# Mutating an antibody Fv against an aromatic alcohol reductase

The target is an aromatic alcohol reductase from Pseudomonadota, possibly a single domain of it.

Target sequence: MDNRKIDLSDMLVLGAGQLGMAVLRALAPRVRAANELLTVLVAPQMVNNPSEQDRANLAELKALGLEIMGFDLGADENALADLFKRYRTVVNCTGFVAVRGRN

Starting Fv, numbered sequentially along each chain, with its residues marked VH or VL below: VH: QVQLQESGPGLVKPSETLSVTCTVSGGSSGYVIYQNGWIRQPPGKGLEWIGSIGYGGSTYYNPSLKSRVTISVDTSKNQFSLKLSSVTAADTAVYYCARGPGIIGATDDQYRLGGIEHWGQGTLVTVSS VL: DIQMTQSPSTLSASVGDSVTITCRASQSIGLYLAWYQQKPGKAPKLLIYKEKRLESGVPSRFSGSGSGTEFTLTISSLQPDDFATYYCQQEFSSPTTFGQGTKLEIK

Here is the predicted structure of the unmutated complex.
Amino acid sequence: MDNRKIDLSDMLVLGAGQLGMAVLRALAPRVRAANELLTVLVAPQMVNNPSEQDRANLAELKALGLEIMGFDLGADENALADLFKRYRTVVNCTGFVAVRGRN
Amino acid sequence: QVQLQESGPGLVKPSETLSVTCTVSGGSSGYVIYQNGWIRQPPGKGLEWIGSIGYGGSTYYNPSLKSRVTISVDTSKNQFSLKLSSVTAADTAVYYCARGPGIIGATDDQYRLGGIEHWGQGTLVTVSS
Amino acid sequence: DIQMTQSPSTLSASVGDSVTITCRASQSIGLYLAWYQQKPGKAPKLLIYKEKRLESGVPSRFSGSGSGTEFTLTISSLQPDDFATYYCQQEFSSPTTFGQGTKLEIK
Repeated sequence: MDNRKIDLSDMLVLGAGQLGMAVLRALAPRVRAANELLTVLVAPQMVNNPSEQDRANLAELKALGLEIMGFDLGADENALADLFKRYRTVVNCTGFVAVRGRN
Repeated sequence: QVQLQESGPGLVKPSETLSVTCTVSGGSSGYVIYQNGWIRQPPGKGLEWIGSIGYGGSTYYNPSLKSRVTISVDTSKNQFSLKLSSVTAADTAVYYCARGPGIIGATDDQYRLGGIEHWGQGTLVTVSS
Repeated sequence: DIQMTQSPSTLSASVGDSVTITCRASQSIGLYLAWYQQKPGKAPKLLIYKEKRLESGVPSRFSGSGSGTEFTLTISSLQPDDFATYYCQQEFSSPTTFGQGTKLEIK
């Protein structure tokens, strides 16, 4: 029987909207139990120049024990490729899959 | 692929301003979210972080140097620069420019380097009368 | 500021040995620790980040372990190229700080 274990190392989640938060809440305890770190990619302004709502969202992400990275998903393909090389698994929760996932 | 190169005067008189510029080459990776920073090493001694500048222009300085440090970016030239004012002999060191990912962790609102992936070769700056 | 203390300051070993270098933080830094190798006249080179993750191109004989306040770098089956100075660095809180270094010398 071929039992493949889900590898929780080097995971990157794109986006912290409703879907992203649901995925992150489900993954964070499992990743923590495996003694790994989970990274969520958010819009740069959420990190560099947060609104009051952004600060509340960041606080929830921090309470989940996540690493938070600001990244412009509109960056050129080379910049995205370099970022993705650091991660084994990328989970796209932005709902904007047609921009990068299909071309 | 990303390459960092320091340049600037190797000799600075006491009380003057030390200035070093880092030129980044190696394509469009300059648009990736990174922290660009400065680290120094006095001859025969350990490493000291001076400060960094992040994607949005936010600067973070070592409190021990904060009153004397300015880090700036010129995106049109793919450069970032260090100025350290009012130098003394204690500021004699090899100055490295450095780049790593911009990440926020659970306990601090400042960007973190997730390991410094890229270092310049270093430039010795001597402060001497 | 979080102080990082390395031990030993100097370590003598032979090719083929296994060695361990310890880094202790003055307060918990979680997993936010990196290890660097530096040879004379050269910039530091990143070996390990986030406590145990190997940077691309670093041989698997390098490994990291630990969490919280105590961390180790282990180099198994030492090669001639491994004789250098090693630094740990915490990236948990600003200002980021480095250990004093451990010089690994050929016996």

All structures and changes in binding described here are computed, and none has been measured.

## VH Ile33→Leu and Gly56→Arg

Combining VH Ile33→Leu with VH Gly56→Arg lowers predicted affinity, so the starting design remains the template. VH Ile33, in CDR-H1, rests against the target's Gly70, while VH Gly56, in CDR-H2, has no stable partner. The mutant cannot be placed reliably on the target, so contacts offer no explanation and neither mutation can be singled out.

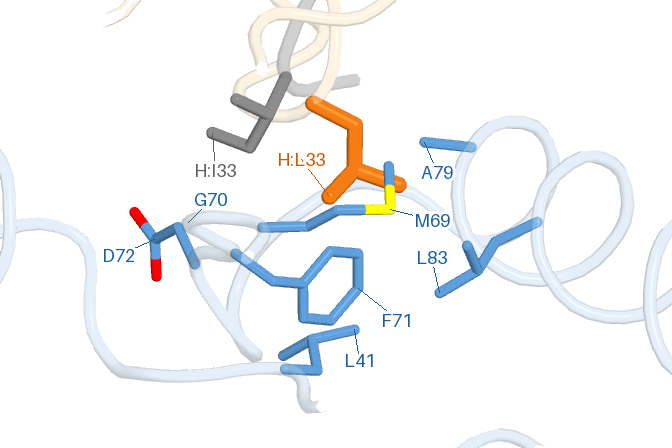
VH Ile33→Leu near target Met69, Gly70 and Phe71, with the old side chain gray, the new one orange and target residues blue. Here and below, any dashes link polar atoms that lie close in one sampled model; some don't hold up in repeat predictions, and the text doesn't count them.

## VH Pro101→Tyr and Tyr111→Phe

With VH Pro101→Tyr and VH Tyr111→Phe, both in CDR-H3, the modelled interaction gets stronger. The proline makes no lasting contact, but the tyrosine replacing it lies against target Met69, Leu83 and Arg86. VH Phe111 keeps its predecessor's contact with Val47 and adds Pro44 and Gly70. Aromatic rings plausibly suit these largely nonpolar surfaces, although the contribution of each is unknown. Both mutations enter the template.

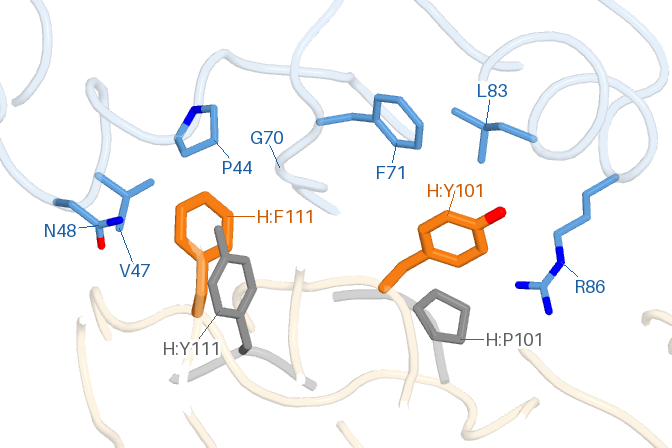
VH Pro101→Tyr and Tyr111→Phe with target Pro44, Val47, Gly70, Leu83 and Arg86.

## VH Glu117→Gln

VH Glu117→Gln leaves predicted affinity about the same. The CDR-H3 glutamate forms a salt bridge with target Arg86, whereas the neutral glutamine merely leans on it. VL Leu31 and VL Arg53 also lose contacts with Glu36 and Leu37, respectively. The salt bridge appears dispensable, but removing it gains nothing, and the template keeps glutamate.

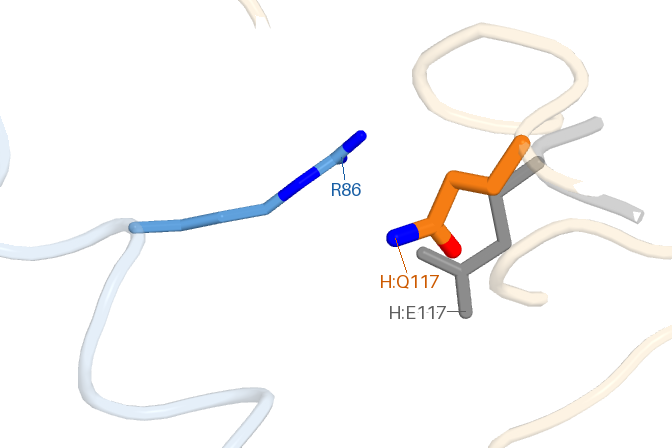
VH Glu117→Gln beside target Arg86.

## VH Ala106→Pro

The modelled interaction becomes much stronger with VH Ala106→Pro, which is carried forward. Alanine and proline alike only graze target Lys62, so direct contact does not explain the gain. The new contacts arise in CDR-H1, where VH Tyr31 meets Ala79 and VH Val32 meets Pro44 and Asp72. Proline restricts the backbone and may hold CDR-H3 in a shape that lets the neighboring loop settle.

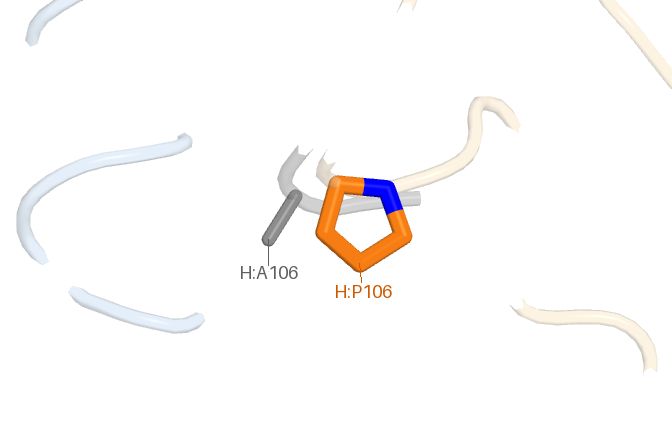
VH Ala106→Pro, with no target residue close enough to be drawn.

## VH Tyr31→Asn and VL Lys52→Glu

Predicted affinity is far lower when VH Tyr31→Asn is paired with VL Lys52→Glu, and both are discarded. The tyrosine covers target Asp76 and Ala79, but the smaller asparagine finds no steady partner. Its neighbor VH Val32 loses Pro44, Asp72 and a backbone hydrogen bond to Asp76. In CDR-L2, a lysine that brushes Asn35 gives way to a negative charge near the target's Glu36. Lost packing and repulsion could each contribute.

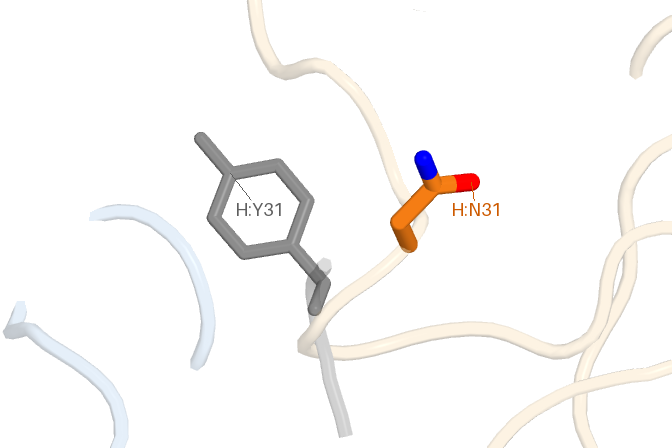
VH Tyr31→Asn, with the old binder laid onto the new pose and no target residue near enough to be drawn.

## VH Ile33→Leu

On its own, VH Ile33→Leu weakens the modelled interaction and is not retained. In this template, isoleucine sits against target Met69, Asp76 and Leu83, and its backbone hydrogen-bonds to Asp76. Leucine moves over to Gly70 and Phe71, and both it and VH Val32 lose their bonds to Asp76. The two side chains are similarly hydrophobic, so the displacement is the likelier cause.

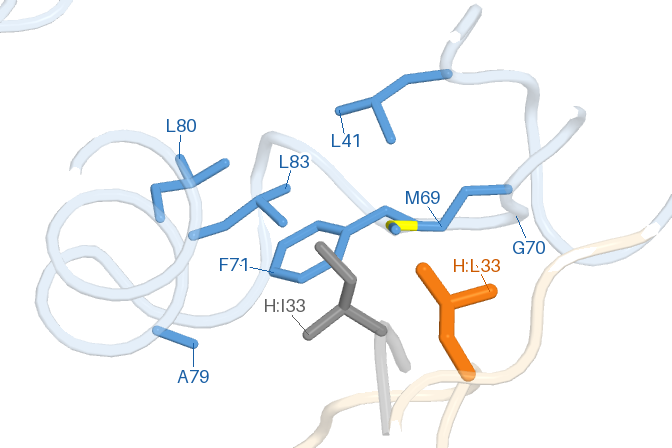
VH Ile33→Leu among target Met69, Gly70, Phe71 and Leu83.

## VH Gly105→Thr

Predicted affinity is higher with VH Gly105→Thr, and this mutant becomes the template. Glycine skims target Lys62, and threonine adds only a marginal contact with Leu66. Farther along CDR-H3, however, VH Phe111 now reaches Ile68. Replacing flexible glycine with a β-branched residue may steady the loop and help seat that ring.

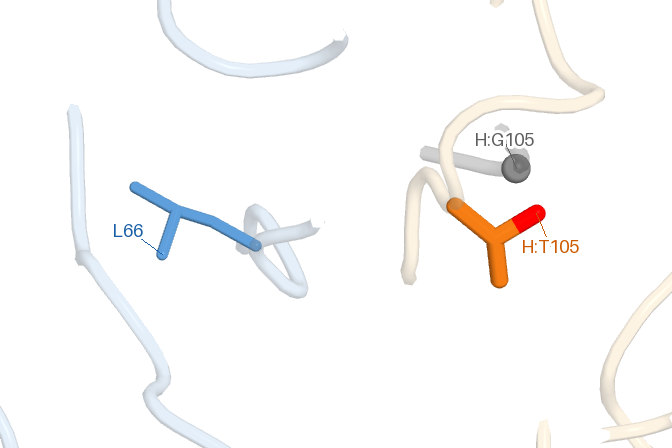
VH Gly105→Thr next to target Leu66.

## VH Ile33→Leu with Thr105 in place

In the new template, VH Ile33→Leu has little effect on predicted affinity, and isoleucine stays. Leucine now preserves the contacts with target Met69 and Asp76, including the backbone hydrogen bond, and extends to Ala79, Leu80 and Leu83. The extra packing brings no evident benefit. Comparison with the earlier single mutant suggests that leucine is tolerated when the bond to Asp76 survives.

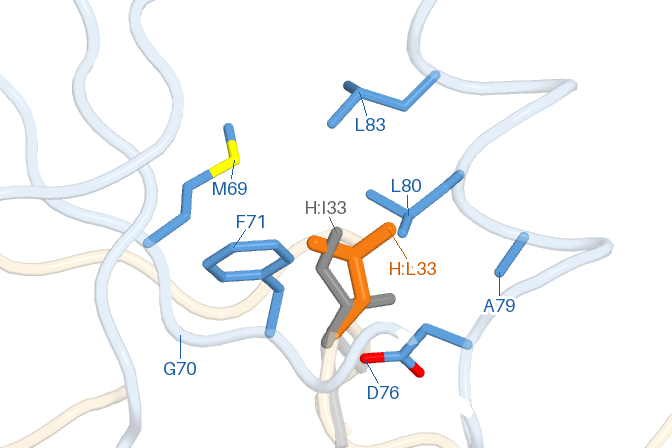
VH Ile33→Leu with target Met69, Asp76, Ala79, Leu80 and Leu83.

## VH Phe111→Pro

The modelled interaction gets weaker with VH Phe111→Pro, leaving the template unchanged. Phenylalanine spans target Pro44, Val47, Ile68, Met69 and Gly70, while proline holds none of them. VH Asp108 also loses its backbone hydrogen bond to Lys62. New contacts from VH Tyr55, VH Ile103 and VH Pro106 apparently cannot make up for uncovering this hydrophobic patch.

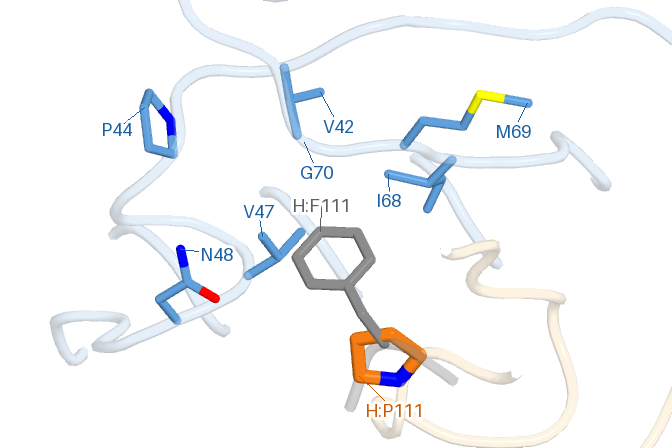
VH Phe111→Pro near target Pro44, Val47, Ile68, Met69 and Gly70.

## VH Ile104→Val

Shortening the side chain by VH Ile104→Val makes no clear difference to predicted affinity, and the mutation is dropped. Both residues contact target Val47 and Ile68 and form a main-chain hydrogen bond with Ile68, so the extra methyl group seems unnecessary. In CDR-H1, VH Tyr31 releases Asp76 and Ala79, while VH Ser28 picks up Asn78, Ala79 and Asp82, perhaps in compensation.

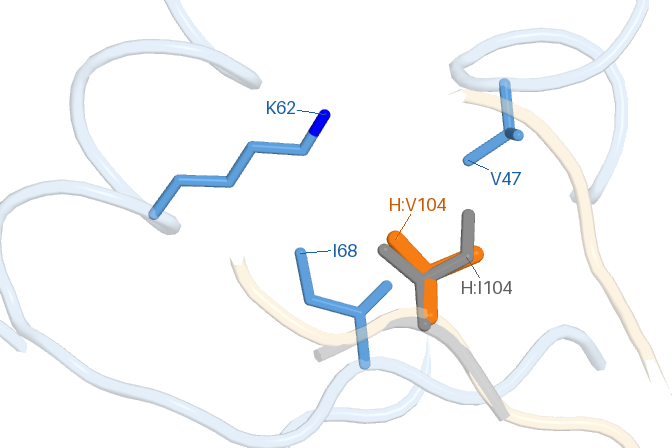
VH Ile104→Val with target Val47, Lys62 and Ile68.

## VL Tyr32→Phe

After VL Tyr32→Phe, the modelled interaction is about as strong as before. Either ring at this CDR-L1 position lies against target Leu37 and Glu67, suggesting that the hydroxyl matters little. Added contacts from VL Leu31 and VL Lys52 to Asn35, and from VH Pro106 to Lys62, give no net advantage. Tyrosine remains in the template.

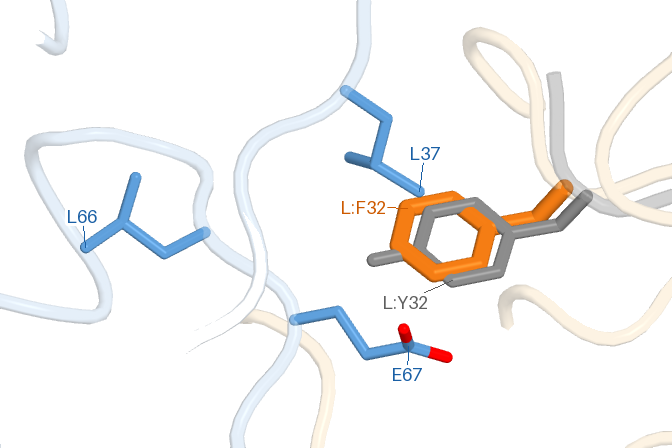
VL Tyr32→Phe beside target Leu37, Leu66 and Glu67.

## VL Tyr49→Ala

Predicted affinity holds roughly steady with VL Tyr49→Ala, which is not adopted. This framework tyrosine lies against target Arg86, and alanine loses that contact. VH Tyr101 switches from packing to hydrogen bonding with the arginine, and VL Arg53 leaves its salt bridge with Asp10 to rest against Arg86. These rearrangements may offset the missing ring.

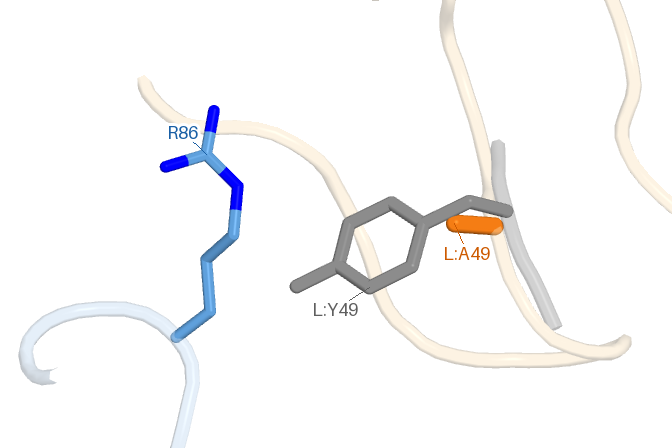
VL Tyr49→Ala near target Arg86.

## VH Ile33→Asn

VH Ile33→Asn gives a lower predicted affinity, so the template stands. The polar asparagine abandons target Met69 and Asp76 for Phe71 and Asp72, hydrogen-bonding to the latter's backbone. VH Tyr31 loses Asp76 and Ala79, and VH Val32 loses Pro44, although VH Ser28, VH Tyr101 and VH Gly102 gain contacts. As with leucine, the weaker prediction accompanies loss of the bond to Asp76, which may anchor CDR-H1.

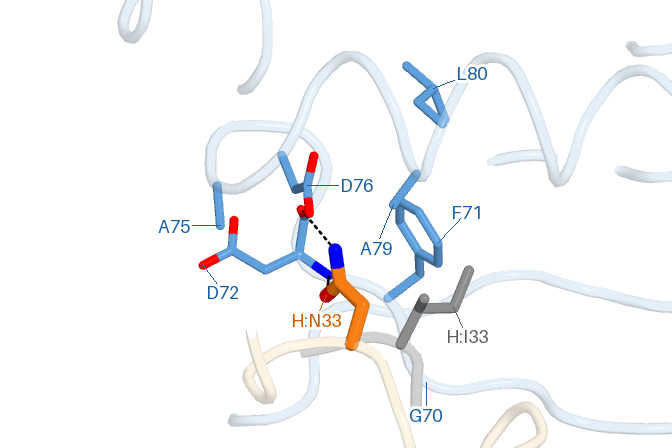
VH Ile33→Asn with target Phe71, Asp72 and Asp76.

## VL Tyr49→Met

The modelled interaction is essentially unchanged by VL Tyr49→Met, and tyrosine is kept. Despite its length, methionine does not take over the contact with target Arg86. VH Tyr101 again hydrogen-bonds to that arginine, while VL Arg53 trades packing on Asp10 for Tyr87. Together with the alanine mutant, this suggests a permissive position.

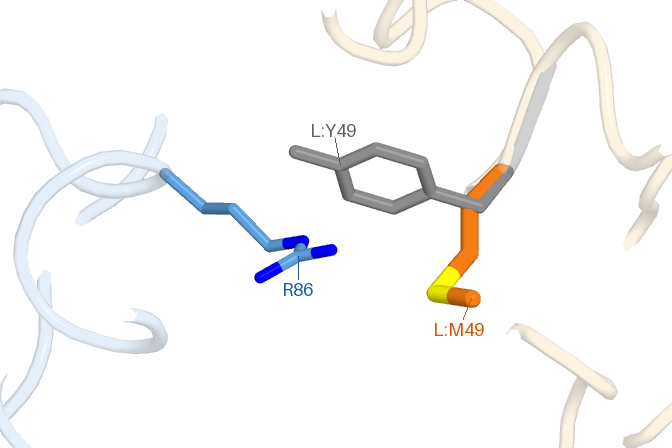
VL Tyr49→Met beside target Arg86.

## VH Ile103→Leu

With VH Ile103→Leu, predicted affinity is much lower, and the mutation is rejected. Leucine keeps the contact with target Glu67 and adds Met69, but VH Ile33 loses Met69 and VH Phe111 loses Ile68. VH Tyr55 and VL Leu31 gain contacts elsewhere. Moving the side-chain branch may disturb packing around this target strand, though the contacts do not fully explain so large a drop.

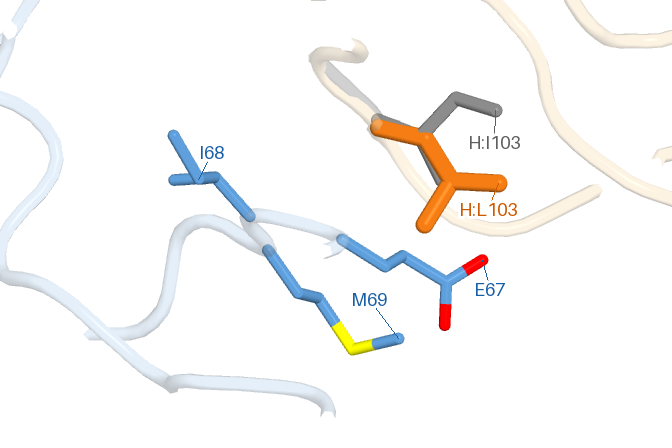
VH Ile103→Leu against target Glu67, Ile68 and Met69.

## The resulting design

The best design carries VH Pro101→Tyr, Gly105→Thr, Ala106→Pro and Tyr111→Phe, all in CDR-H3. Its interface is modelled with confidence, and its predicted affinity is far higher than that of the starting Fv.

Final sequence: VH: QVQLQESGPGLVKPSETLSVTCTVSGGSSGYVIYQNGWIRQPPGKGLEWIGSIGYGGSTYYNPSLKSRVTISVDTSKNQFSLKLSSVTAADTAVYYCARGYGIITPTDDQFRLGGIEHWGQGTLVTVSS VL: DIQMTQSPSTLSASVGDSVTITCRASQSIGLYLAWYQQKPGKAPKLLIYKEKRLESGVPSRFSGSGSGTEFTLTISSLQPDDFATYYCQQEFSSPTTFGQGTKLEIK

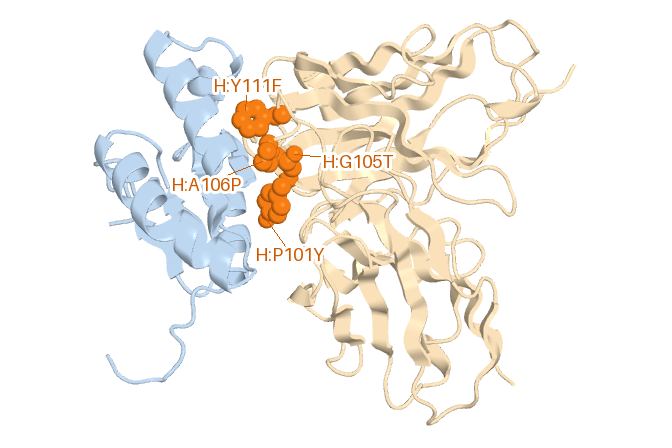
The final complex, with the target pale blue, the binder pale orange and side chains that differ from the start as orange spheres.

## What the target wants from a binder

The predictions favor hydrophobic coverage of the target strand from Glu67 to Phe71 and the adjacent Pro44 and Val47. That means an aromatic ring rather than proline at VH 111, isoleucine rather than leucine at VH 103, and isoleucine or valine at VH 104, with its backbone bonded to Ile68. VH Tyr101, tested only alongside VH Phe111, extends the coverage to Leu83 and Arg86. Threonine at VH 105 and proline at VH 106 are favored despite little direct contact, possibly because they restrain the loop.

In CDR-H1, the models favor a branched hydrophobic residue at VH 33, most dependably isoleucine, that preserves the backbone bond to Asp76. Asparagine there is best avoided, as is the combination of VH Asn31 and VL Glu52.

Around this core, VL Lys50, VL Lys52 and VL Arg53 pair with the target's acidic Glu67, Glu36 and Asp10, and VH Asp109 pairs with Lys62, though none is tested alone. The predictions are more forgiving of the charge at VH 117, the hydroxyl at VL 32 and the side chain at VL 49.